# Minibinder variants against NAD(+) diphosphatase

The target is NAD(+) diphosphatase from *Dermatophilus congolensis*.

Target sequence: LVNWHERSGFCCRCGAPTRVVSAGWVRVCLVEGVEFFPRTDPAVIVAVTDVRERLLLARNVGWEVGRRSLLAGFVDAGEGASDAVVREVAEEVGVQVRDVVFVADQPWPFPGSLMLGFEAKAVGVGLCLDAAEIVQAQWYSREELRVAVGSGEVQLPGRLSIARRLIERWYGGPLVGVGEVSV

Starting binder sequence: MKYYKGKLDKANKYILMFVDRYLDMYSEYTDEEDLKELARDLKEAVLFFFKEYKGLEIESELYKDEDGRYYVEVEWEYNGNEIEFIYYFN

All structures and outcomes here come from computation, not from experiment.

## 1. D34A+F48H

Both changes lie in binder helix 2. D34 forms a salt bridge with target R159 and touches L160, while F48 rests against target A72, G73, F74 and W108.

After D34A+F48H, predicted affinity is lower, so the start remains the current lead. The variant cannot be placed reliably. Losing a charge pair or putting a polar ring on a hydrophobic patch could each be responsible.

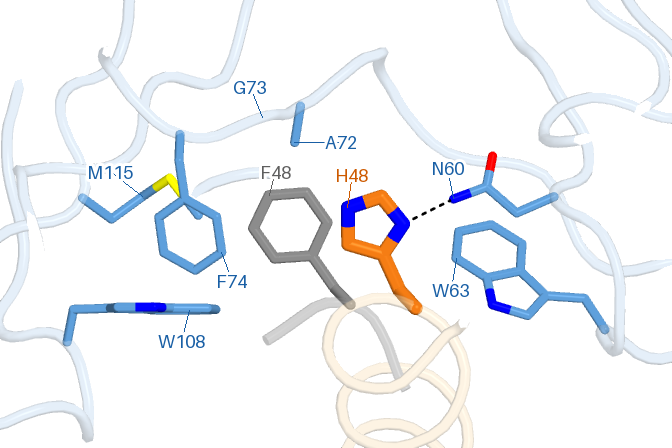
F48H near target F74 and W108, with the old side chain gray, the new one orange and target residues blue. Throughout, dashed lines are the polar contacts of just the one model drawn; the text follows the consensus of the predictions, so the two can differ.

## 2. K43M+E44D

In helix 2, K43 grazes target G62 and E64. E44 lies against target W63 and forms a salt bridge with R67.

This design is predicted to bind more tightly and becomes the current lead. M43 only brushes target E64, and D44 keeps both partners. The binder shifts, gaining backbone hydrogen bonds to target V26 and A23 while losing contacts at L30. The repositioning may help, but neither change can be credited alone.

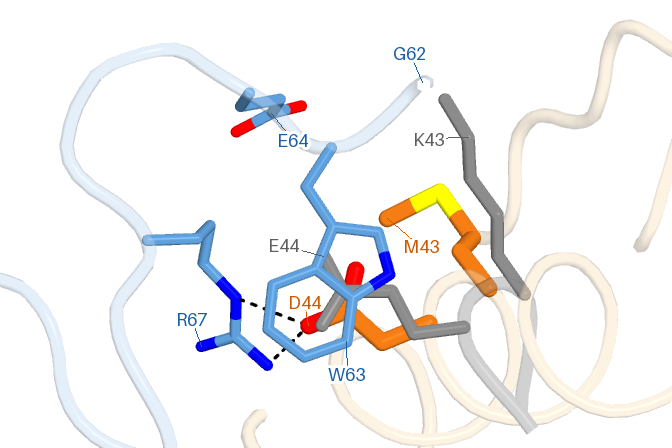
K43M and E44D beside target G62, W63, E64 and R67.

## 3. M25N+E84K

M25, in helix 1, covers target P107, W108 and P109. E84, in strand 4, touches target W25.

The pair is binding-neutral in the prediction and is not kept. N25 hardly reaches target W108 and P109, while K84 still meets W25. Close packing at binder position 25 may be dispensable, unless the lysine compensates.

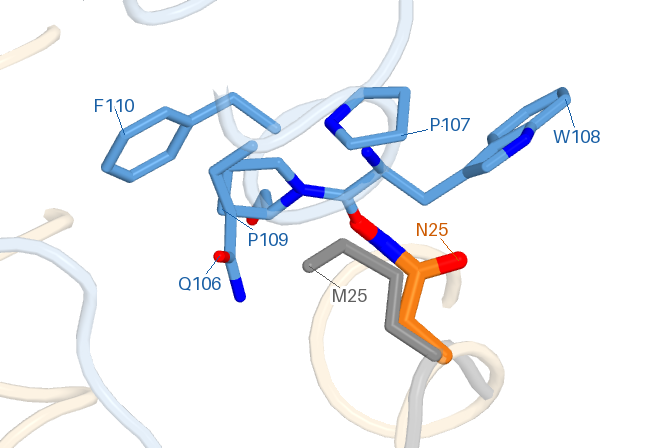
M25N beside target P107, W108 and P109.

## 4. M17N+F49Y

M17, in helix 1, contacts target F36 and F37. F49, in helix 2, contacts target T40, F74 and F110.

After M17N+F49Y, computed affinity is about the same, and the current lead stays. N17 retains only target F36. Y49 touches target P38, R39, F74, W108 and F110 and hydrogen-bonds to the R39 backbone. Gains at one position may offset losses at the other.

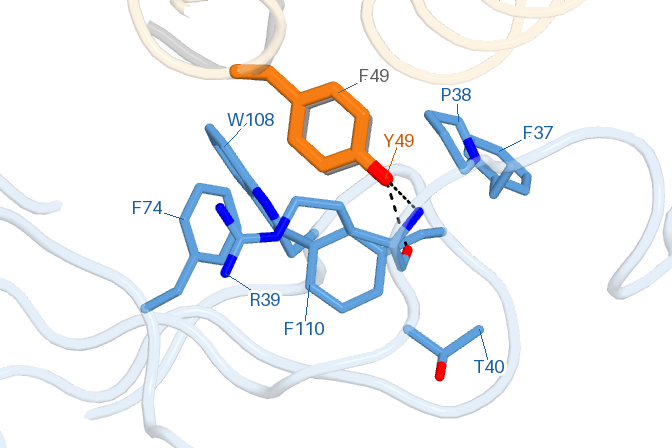
F49Y among target P38, R39, F74, W108 and F110.

## 5. Y26F+E84L

Y26, in helix 1, leans on target L160, and binder E84 on target W25.

Predicted binding is on par with the current lead, so neither change is kept. F26 still meets target L160, whereas L84 has no lasting partner. Neither the hydroxyl nor the strand 4 contact appears essential here.

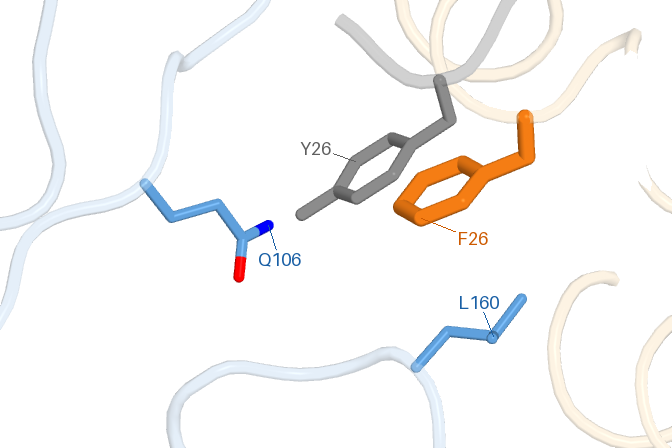
Y26F beside target Q106 and L160.

## 6. Y14R+L47H

Y14, in helix 1, hydrogen-bonds to the backbone of target F36 and rests on P38. L47, in helix 2, contacts target G62 and W63.

Y14R+L47H is a predicted loss for binding and is dropped. R14 only skims target R39 and F110, and H47 keeps just G62. The binder moves, and its N-terminal residues lose contacts with target V26 and V28. Both new side chains are more polar and may suit these packing sites less well.

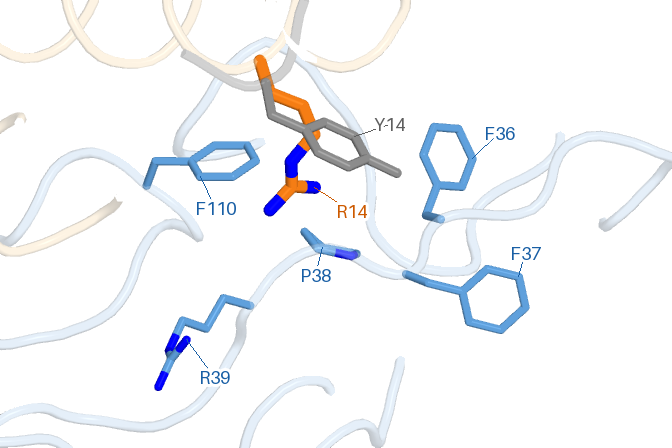
Y14R near target F36, P38, R39 and F110.

## 7. M25R+D44A

Binder M25 lies across target P107 to P109. Binder D44 touches target W63 and pairs with the charge of R67.

After M25R+D44A, modelled affinity is essentially unchanged, and the current lead stands. R25 touches target P107 and hydrogen-bonds to its backbone. A44 sits against target W63 and R67, suggesting that packing can stand in for the salt bridge.

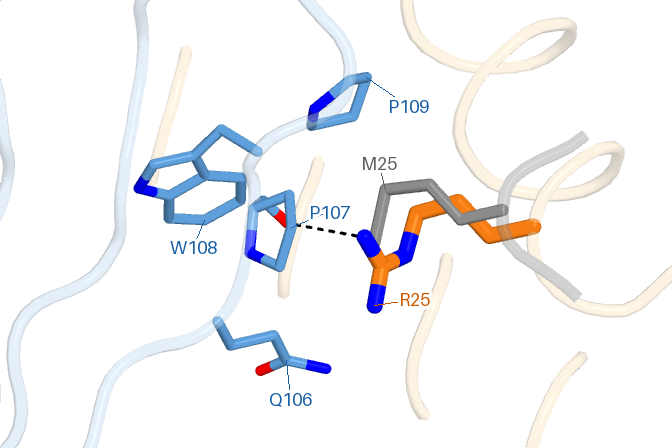
M25R beside target Q106, P107, W108 and P109.

## 8. M17D+L42F

Binder M17 meets target F36 and F37, while L42, in helix 2, makes no consistent target contact.

This design is predicted to bind far more loosely and is discarded. Neither new residue holds a target contact, and the shifted binder loses N-terminal contacts with target V26 and V28. A carboxylate may be costly beside the aromatic rings, or the larger F42 may disturb the binder's own packing.

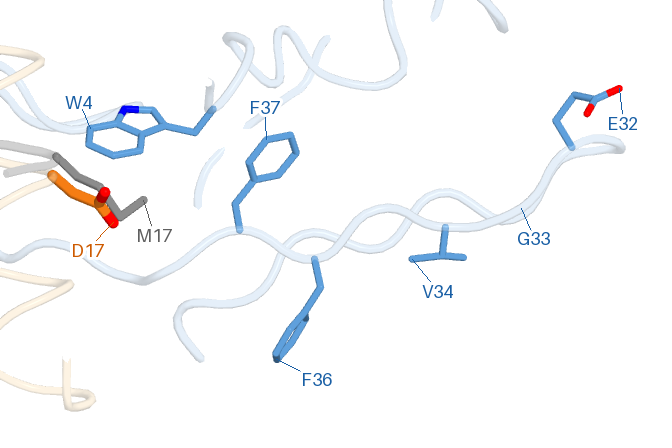
M17D near target E32, F36 and F37.

## 9. R21E+D44A

R21, in helix 1, contacts target F37, P109 and P111. Binder D44 again starts against target W63, with a salt bridge to R67.

R21E+D44A is a predicted gain for binding and becomes the current lead. In a shifted pose, E21 touches target W25 and P109. A44 nestles against target W63 and R67, and its backbone hydrogen-bonds to W63.

Design 7 shares D44A without a gain, so the accompanying change seems to matter. The N-terminal contacts lost in designs 6 and 8 disappear here too, so their loss alone is unlikely to explain those outcomes.

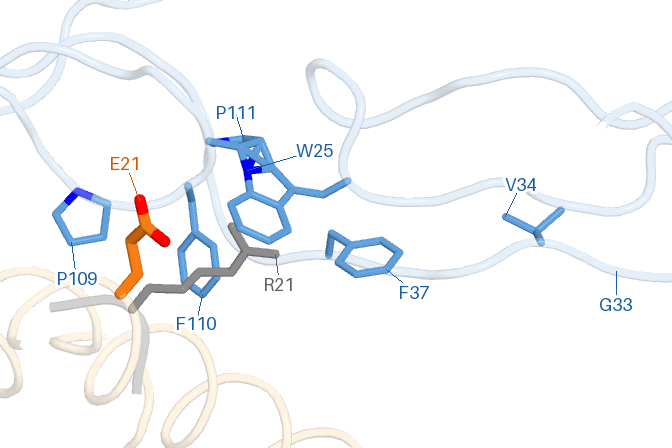
R21E near target W25, F37, P109 and P111.

## 10. D41P+F49I

D41, in helix 2, forms a salt bridge with target R67, touches P157 and hydrogen-bonds to the G158 backbone. Binder F49 contacts target R39, F74 and F110.

After D41P+F49I, predicted affinity is much lower, and the pair is dropped. No dependable pose emerges. Proline cannot make aspartate's polar contacts and probably distorts the helix, although isoleucine may also contribute.

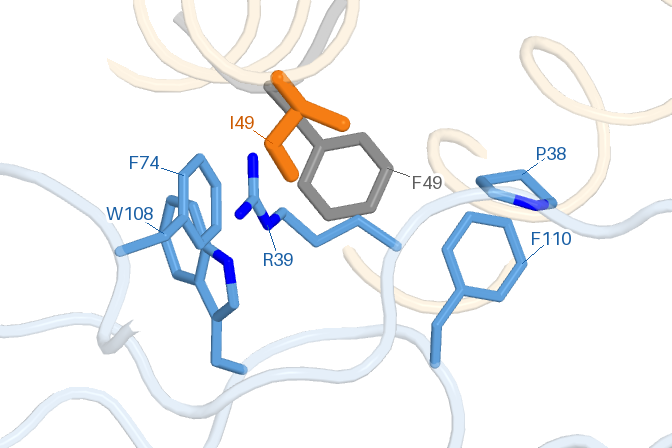
F49I near target R39, F74 and F110, with the variant laid onto the earlier design's pose.

## 11. A44E+F49Q

Binder A44 sits against target W63 and R67, with a backbone hydrogen bond to W63. Binder F49 rests on target R39, F74 and F110.

The design is expected to bind far more loosely than the current lead, which stays. Its placement is uncertain, so contacts cannot explain the result. Glutamate occupies position 44 in the starting design, so any cost from it probably depends on the surrounding sequence.

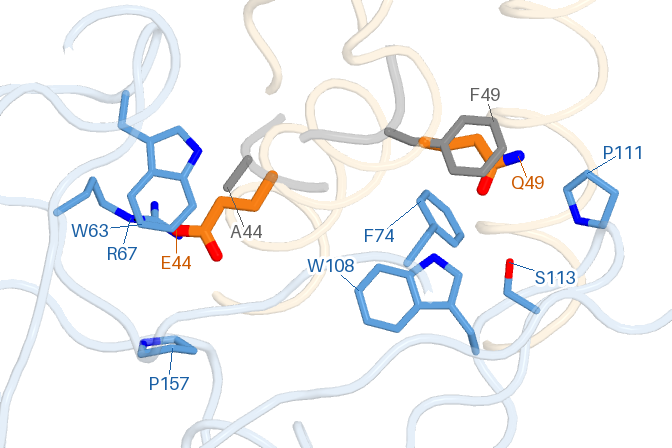
A44E and F49Q with target W63, R67, F74 and W108.

## 12. Y29L+F49Q

Y29, in the loop between the binder's helices, touches target L160. Binder F49 again begins against target R39, F74 and F110.

Y29L+F49Q is a computed gain for binding and becomes the current lead. L29 keeps the L160 contact, while Q49 touches target F74 and hydrogen-bonds to W108. As the pose shifts, binder F48 reaches target A43, though some contacts go, including the salt bridge from binder D31 to target R159.

F49Q also appears in design 11, with the opposite outcome. Its value therefore seems to depend on its partner change and the resulting pose.

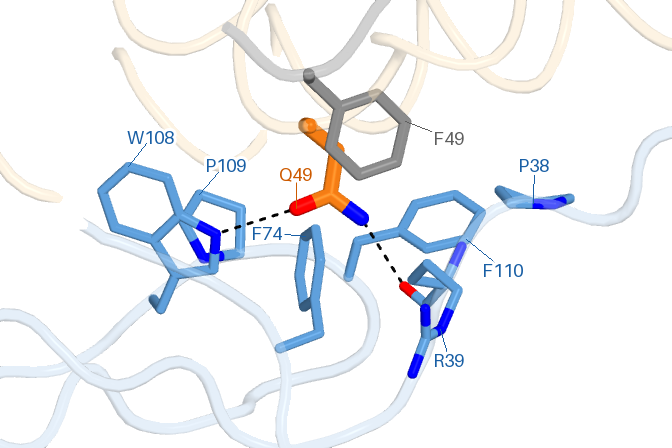
F49Q among target R39, F74, W108 and F110.

## 13. R40P+F50I

R40, in helix 2, only brushes target E64 and R67. F50, just beyond that helix, has no stable target contact.

After R40P+F50I, predicted affinity falls sharply, and neither change is kept. No reliable complex is obtained. With so little direct contact at stake, damage to the binder's fold is plausible, from proline in the helix or altered internal packing.

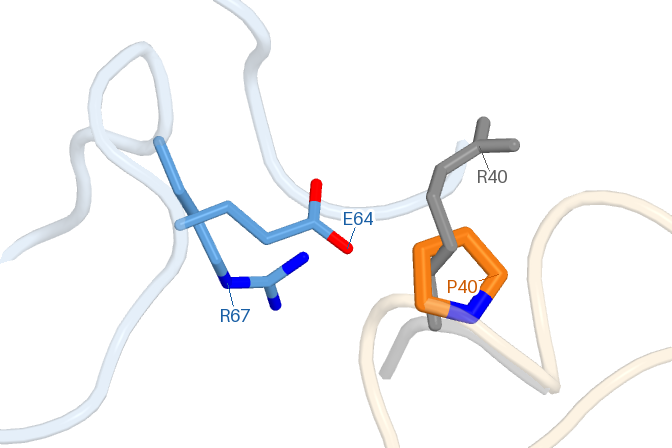
R40P near target E64 and R67, with the variant superimposed on the earlier design's pose.

## 14. Y14F+E21D

In the current lead, binder Y14 rests on target P38 and F110, and binder E21 hydrogen-bonds to the F110 backbone.

The variant is modelled as a far looser binder and is set aside. The pose moves, leaving F14 just grazing target R7, and D21 grazing target N3, P109 and F110. Binder E37 does gain a salt bridge with target R159. The shorter acid may fall short of its hydrogen bond, and the missing hydroxyl may also matter.

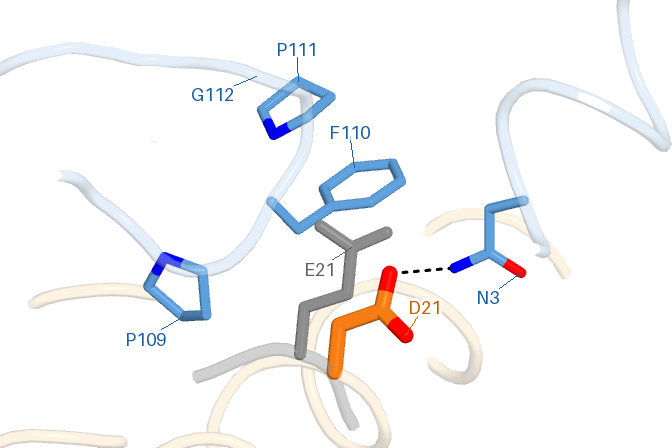
E21D near target N3, P109 and F110.

## 15. Y14F+K51N

Binder Y14 lies against target P38 and F110. K51, in the loop after helix 2, touches target F74 and forms a salt bridge with E133.

Y14F+K51N is a large predicted loss for binding, so the current lead stays. The variant has no trustworthy pose. Neutral asparagine cannot preserve the salt bridge, which may contribute. Both Y14F designs fare poorly, hinting that the hydroxyl matters, but neither isolates it and the current lead's contacts show no role for it.

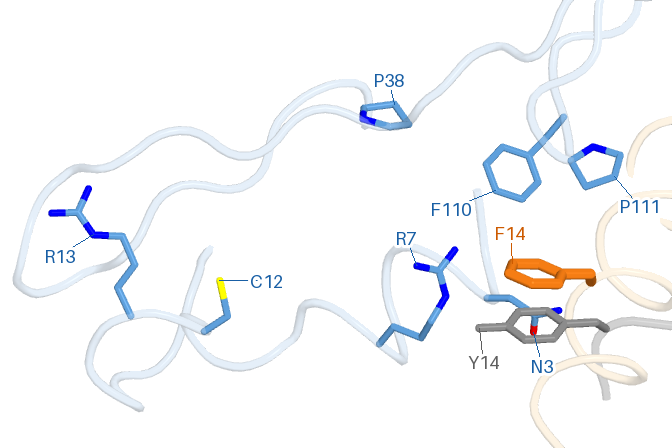
Y14F with target R7, P38 and F110.

## The best design and what the target favors

Design 12 is the best overall and is predicted to bind far better than the start. It differs from the start by R21E+Y29L+K43M+E44A+F49Q, and its interface is modelled with confidence.

Final sequence: MKYYKGKLDKANKYILMFVDEYLDMYSELTDEEDLKELARDLMAAVLFQFKEYKGLEIESELYKDEDGRYYVEVEWEYNGNEIEFIYYFN

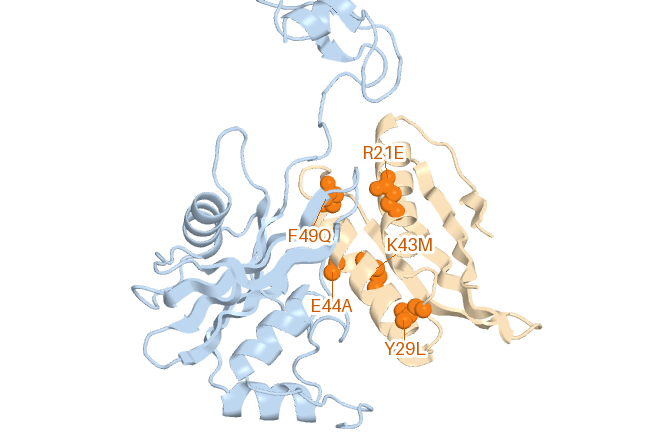
The final complex, with the target pale blue, the binder pale orange and side chains that differ from the start as orange spheres.

The predictions favor two helices covering the target's hydrophobic surface around F74, W108, P109 and F110. The binder supplies aromatic rings at Y14 and F48, as well as at the untested F18 and Y22. Nonpolar M17, L29 and L47 extend the packing, and a small A44 fits against target W63 and R67.

Polar contacts complete the favored interface. Binder D34 and D41 offer acids to target R159 and R67, and binder K51 offers a positive charge to target E133. Binder E21 and Q49 hydrogen-bond to the target's F110 backbone and W108, respectively. Positions 25, 26 and 84 appear tolerant, while 44 and 49 are best judged in combination with other changes.

Because every change comes paired, single-residue lessons remain inferences. The predictions favor keeping proline out of helix 2, and they argue against an acid at 17, histidine at 47 or 48, shortening E21, and replacing Y14 or K51.